# Designing a minibinder against shikimate kinase

The target is a gammaproteobacterial shikimate kinase, an enzyme of the pathway that supplies aromatic amino acids.

Target sequence: MAYRTKKPLVVLVGPMGAGKTTIGKLLAAELSYEFVDSDKEIERRSGADIPWIFDVEGEEGFRNREVAVIRDLSTESDVVLATGGGALIRQENRDHLTRNGYIVYLNTSVDQQFTRTHKDKNRPLLQGDSDPMTVLTELMKVRDPIYREVADFVVDTNKKSLRFIVKSIVNALEQSDSISAEEK

Starting binder, 66 residues: SLEELKKILSNLQDIDSRLEKIFKKLEEEGKPENEEIIKEIDRLIDEVEVAIADVKLTIRKIEKAQ

The two are predicted to dock like this:
Amino acid sequence: MAYRTKKPLVVLVGPMGAGKTTIGKLLAAELSYEFVDSDKEIERRSGADIPWIFDVEGEEGFRNREVAVIRDLSTESDVVLATGGGALIRQENRDHLTRNGYIVYLNTSVDQQFTRTHKDKNRPLLQGDSDPMTVLTELMKVRDPIYREVADFVVDTNKKSLRFIVKSIVNALEQSDSISAEEK
Amino acid sequence: SLEELKKILSNLQDIDSRLEKIFKKLEEEGKPENEEIIKEIDRLIDEVEVAIADVKLTIRKIEKAQ
């Protein structure tokens, strides 16, 4: 099944552990779109993993690289773009992504975020001495309003199968005329 | 190879279909003692479908480069 779309960029935003990569791949396969992960693109361009970038350049350096990558990716067509959990902190990223993309907020509880992330060393903001649940809670206090501000669609991912979440996103895209199923 | 990936895809799709049938049967029976098994099968279906998506996306990349 091939889909035609009126906004050829679908953007997944949400906290670390929301399933942006996993849901993004499922969605891209369903839509016959390409899948791109902005964090992986940052790593590819820099030749270094994210923890190294944080260690050497700090969060500010990472955010500068993120802005450049998102600016470029926001012009893509027929792409599902998964973004990092802090991608919307910079106003530039919000502006670039809202101009061209249909933005889906994967709303995920802190408990589920923790379950999915507690062993992942690729998440520098969780590697300090602080309690991970406290860190995730405080990050969400800042980030949830930002995600909601830019989102065209909010989907609750808690205790739902990935299949259900993907179907919800596809339905929202169709109802918004962002995609149309080619003749079934 | 592309041929091997397509064979893997077909096998995964068969596994997915078989799991879906078991899932539906257990849900229709509605027995409380099957609740934990149903949750496990639901999770396995998700895992299989992610693998299917990964293979589909890889096949698409290879075909586009040709």

The site spans two target helices, one bearing T22, K25, L26 and A28, the other L162 and R163. Loop residues S32, Y33 and S161 and strand residue E34 border them.

The binder engages mainly through helix 2. Its D42, I45, D46 and E49 gather around target R163, joined by E20 from helix 1. Binder V50, A53, D54 and L57 meet the target helix containing L26, while R60 and K64 reach the adjoining loop and strand.

All structures here are predictions, and every binding outcome is computed from them rather than measured. Each variant is compared with the template, the best design up to that point.

## E20D

The binder substitution E20D ranks worse than the starting design. E20 forms a salt bridge with target R163, whereas D20 makes no lasting contact, and binder D46 also stops packing against target S161. Aspartate keeps the charge but is one methylene shorter, probably too short here.

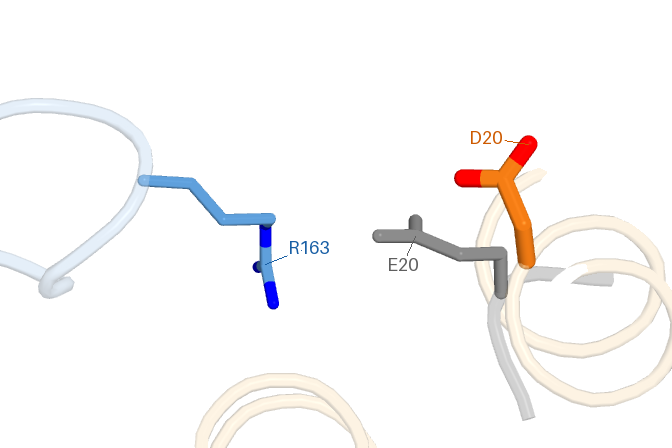
E20D beside target R163, with the old side chain gray, the new one orange and target residues blue. In every panel, a dashed line is a polar contact in that particular model; the text goes by what most predictions agree on, which may be fewer bonds.

## V50N/A53F

V50N/A53F gives a large predicted loss. In the template, V50 rests against target T22 and L26, and A53 against L26. The variant has no reliably predicted binding arrangement. A polar amide may suit this hydrophobic patch poorly, or the phenyl ring may crowd it, but their effects cannot be separated.

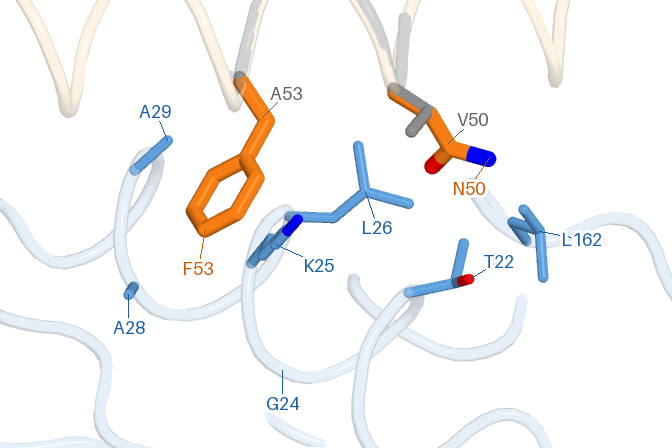
V50N/A53F laid onto the template's pose, with target T22, K25, L26, A29 and L162 among the residues drawn.

## D16N/I45L

D16N/I45L is predicted to boost binding and becomes the template. Position 16, in helix 1, has no persistent target contact before or after, and L45 lies against target R163 as I45 does. Elsewhere, binder K56 gains contact with target A29, while E20 loses its bridge to R163 and V50 leaves T22. The binder may settle a little differently, but neither substitution can be credited alone.

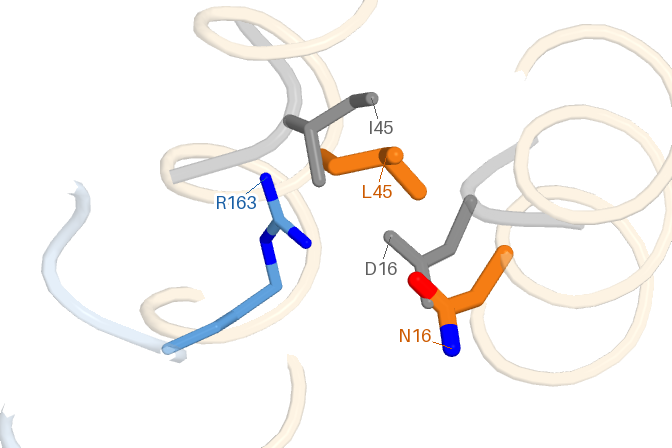
D16N/I45L, shown with target R163.

## D46G/K56R

With D46G/K56R, the design ranks far worse. Binder D46 packs against target S161 and L162, hydrogen bonds to the backbone of L162 and R163, and pairs with the charge of R163. K56 touches target A29. The variant cannot be placed on the target with confidence. Glycine removes the carboxylate and tends to destabilize helices, a plausible cause, although K56R may contribute.

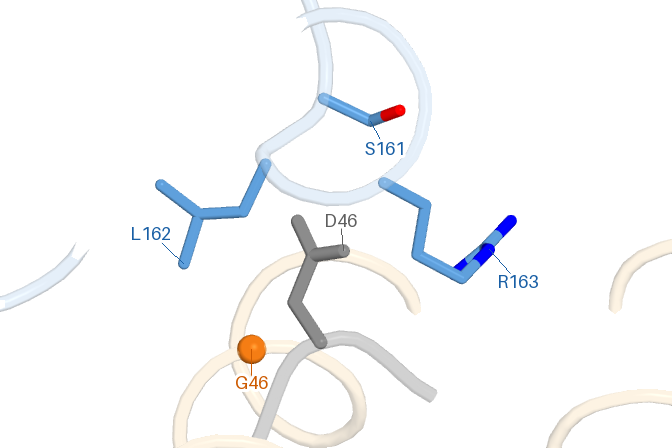
D46G with target S161, L162 and R163.

## E27K

E27K brings a predicted gain and is carried forward alongside D16N/I45L. The substitution reverses a charge on helix 1, but neither side chain engages the target consistently, so the contacts do not explain the improvement.

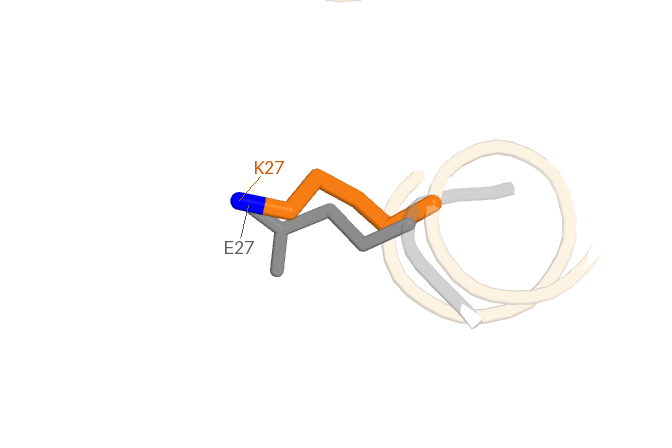
E27K, with no target residue near enough to draw.

## V50H

The V50H variant is expected to be a much weaker binder. In the current template, V50 touches both T22 and L26 of the target; with histidine, no dependable complex emerges. The larger, more polar imidazole probably fits badly in a space suited to valine.

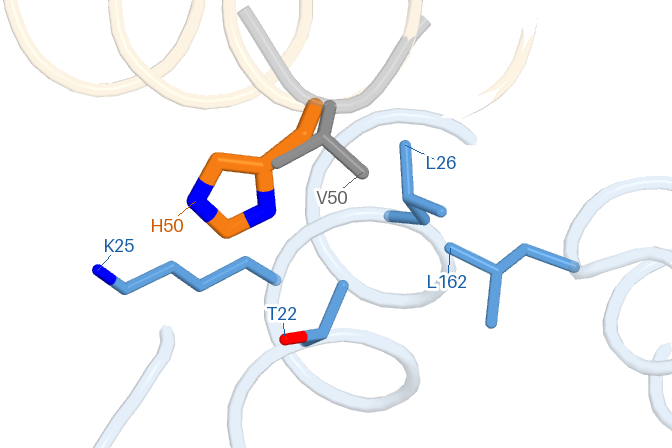
V50H among target T22, K25, L26 and L162.

## D42A/R60M

D42A/R60M is predicted to diminish binding sharply. Alanine gives up the salt bridge and backbone hydrogen bond between binder D42 and target R163. M60 still meets target S32, but packs against Y33 in place of hydrogen bonding to its backbone.

Binder D46 also loses its S161 contact and its bonds to the target backbone, and a new bridge from E49 to R163 does not compensate. Polar contacts disappear at both ends of the interface, so either substitution could be responsible.

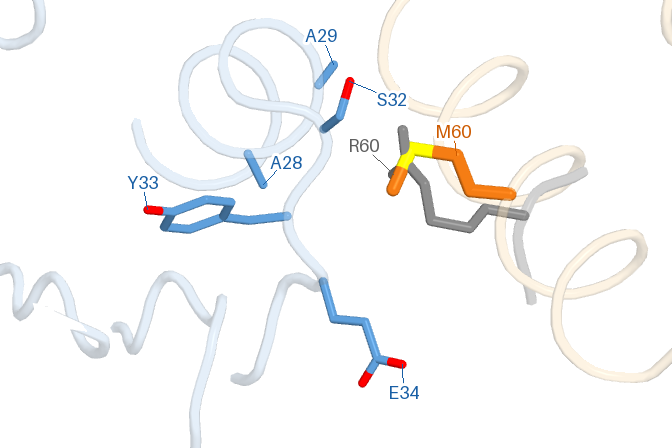
R60M with target A28, A29, S32, Y33 and E34.

## L57S

L57S ranks far below the template. Binder L57 lies across target K25 and A28, and the serine variant's placement is uncertain. Leucine can cover an alanine methyl group and the hydrocarbon stem of a lysine, a job for which serine is probably too small and polar.

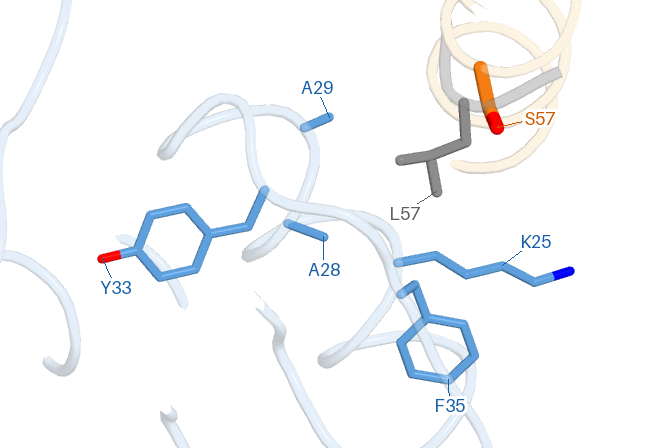
L57S facing target K25, A28, A29, Y33 and F35.

## E20Y

For E20Y, the predicted loss is large. E20 only grazes target R163 in this template, and Y20 finds no stable partner. So small a change in contacts does not account for the result, though a negative charge near the arginine may help even without a close salt bridge.

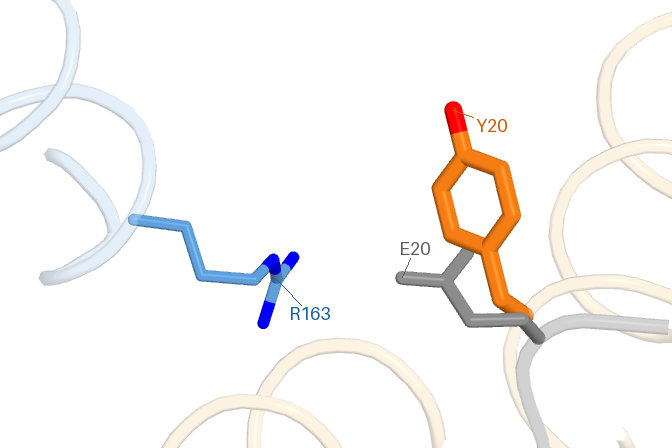
E20Y near target R163.

## E49Y

E49Y ranks better and joins the template. Where E49 packs only against target R163, Y49 contacts L26, L162, R163 and V166 and hydrogen bonds to E30. Tyrosine seems to suit this spot because its ring covers nonpolar surface on both target helices while its hydroxyl can pair with an acidic neighbor. The gain comes despite the loss of the salt bridge from binder D54 to target K25.

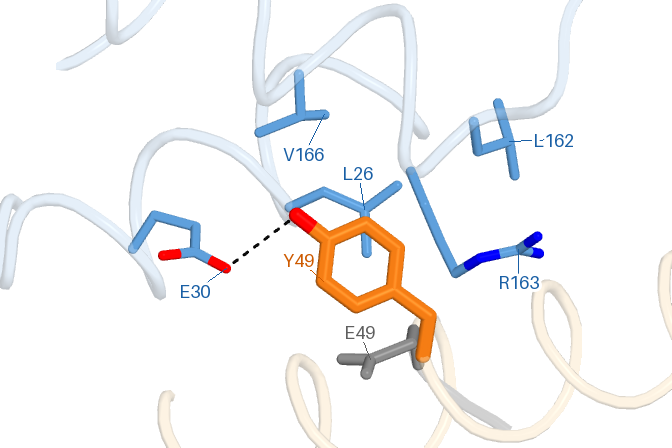
E49Y with target L26, E30, L162, R163 and V166.

## D46Q/V50E

D46Q/V50E is expected to bind far more weakly. The network around D46 shrinks to a glancing contact between Q46 and target L162. E50 lies against target T22 and L162, giving up valine's contact with L26.

Binder D42 loses its bridge to R163, L45 its packing there, and Y49 its bond to E30, although R60 gains packing against target Y33. Both removing the charge at 46 and adding one at 50 could be costly.

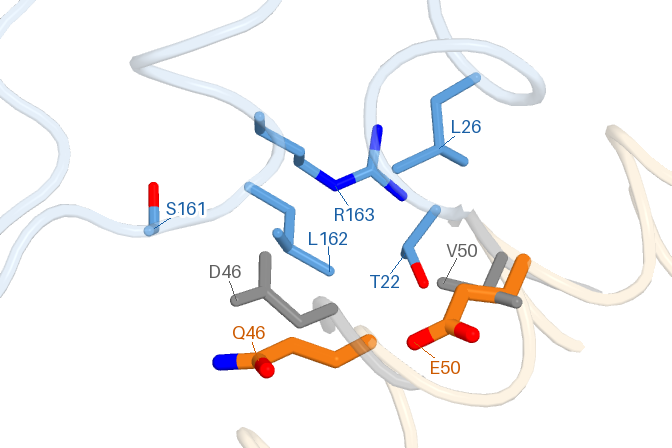
D46Q/V50E with target T22, L26, S161, L162 and R163.

## D46Q

On its own, D46Q also ranks far worse. Of aspartate's contacts, glutamine keeps only the hydrogen bond to the backbone of target L162. The same D42, L45 and Y49 contacts vanish, while binder D54 regains target K25. That disruption therefore does not require V50E. A short, charged side chain at 46 apparently helps hold R163 where neighboring binder residues can reach it.

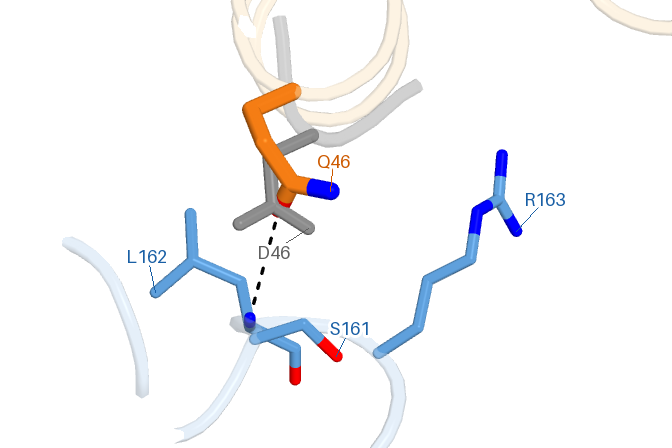
D46Q beside target S161, L162 and R163.

## V50K/A53S

V50K/A53S is predicted to diminish binding. Both positions stay against target L26, and K50 also reaches T22 and L162, so broader contact is not necessarily better. Polar groups may be costly to bury here. Lysine's hydrocarbon stem might partly stand in for valine, which would fit a milder loss than in the other variants at 50.

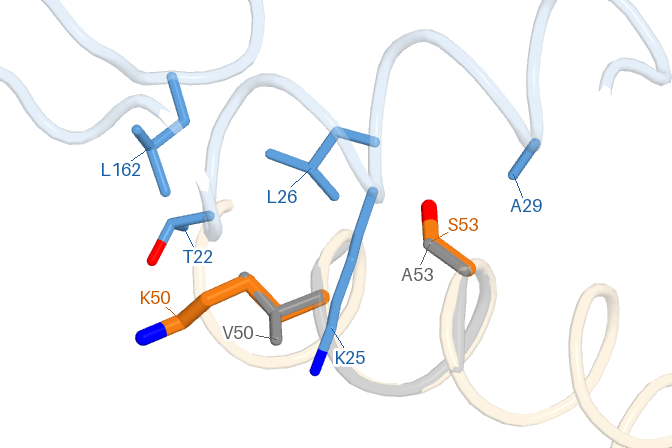
V50K/A53S with target T22, K25, L26, A29 and L162.

## E20D/L45F

A large predicted loss follows from E20D/L45F. The bridge from E20 to target R163, present again in this template, disappears, and F45 merely brushes the arginine that L45 packs against. Binder D46 loses its S161 contact and its bond to the R163 backbone, and L57 leaves target A29, though D54 pairs with K25.

E20D alone is unfavorable in the starting design. The bulky ring may add to the harm, but the differing templates prevent a clean comparison.

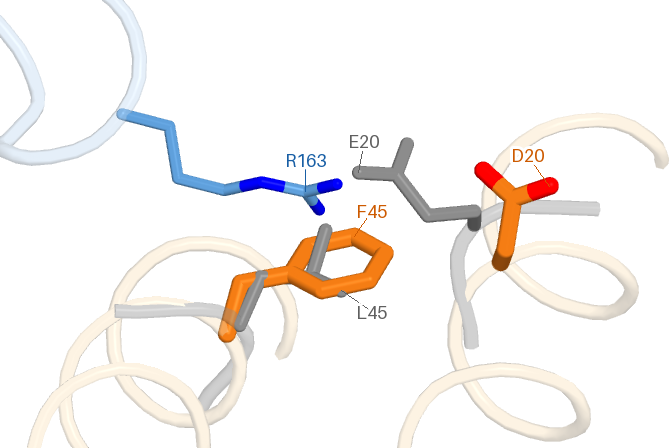
E20D/L45F around target R163.

## I52A

I52A leaves the ranking essentially unchanged, and the template keeps isoleucine. Neither residue at this helix 2 position holds a contact with the target, which probably explains why trimming the side chain is tolerated.

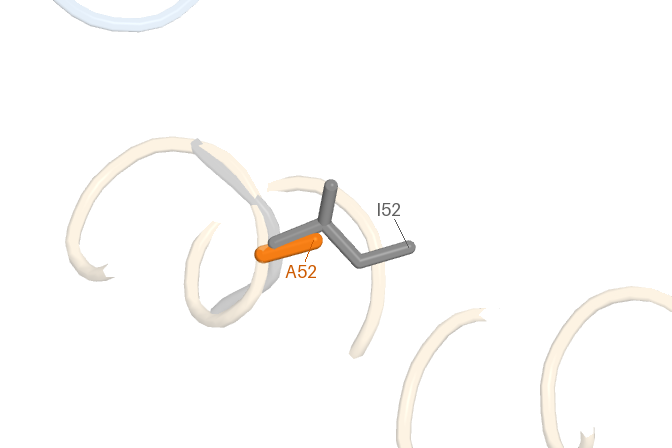
I52A, with no target residue close enough to appear.

## The resulting design: D16N/E27K/I45L/E49Y

The best design overall carries D16N/E27K/I45L/E49Y. It ranks far better than the start, and its interface is predicted with confidence.

Final sequence: SLEELKKILSNLQDINSRLEKIFKKLKEEGKPENEEIIKEIDRLLDEVYVAIADVKLTIRKIEKAQ

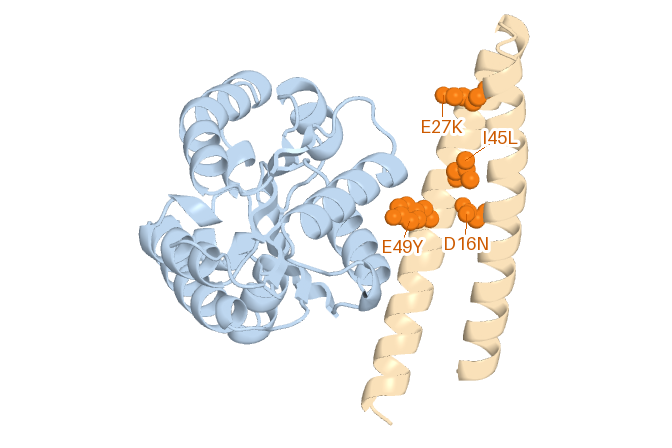
The final complex, with the target pale blue, the binder pale orange and side chains that differ from the start as orange spheres.

## What this target wants from a binder

The predictions favor acidic side chains around target R163. Binder D46 is the clearest anchor, engaging both the arginine and the nearby backbone. Glutamate is preferred at 20, although its bridge comes and goes. D42 and L45 complete the cluster, with support only from paired substitutions.

In the middle of helix 2, the predictions favor tyrosine at 49, spanning both target helices and reaching E30. They also favor compact nonpolar residues at 50 and probably 53 against target L26, and leucine at 57 over K25, A28 and A29. At the edge, binder K56, R60 and K64 meet target A29, S32 and E34 respectively, though none is tested alone. Away from the interface, lysine is preferred at 27 for reasons that remain unclear.

The changes to avoid are neutralizing D46, shortening E20 or making it aromatic, placing large or polar groups at 50, and shrinking L57 to a polar residue. Phenylalanine at 45 or 53 is also suspect, although each appears only alongside another substitution.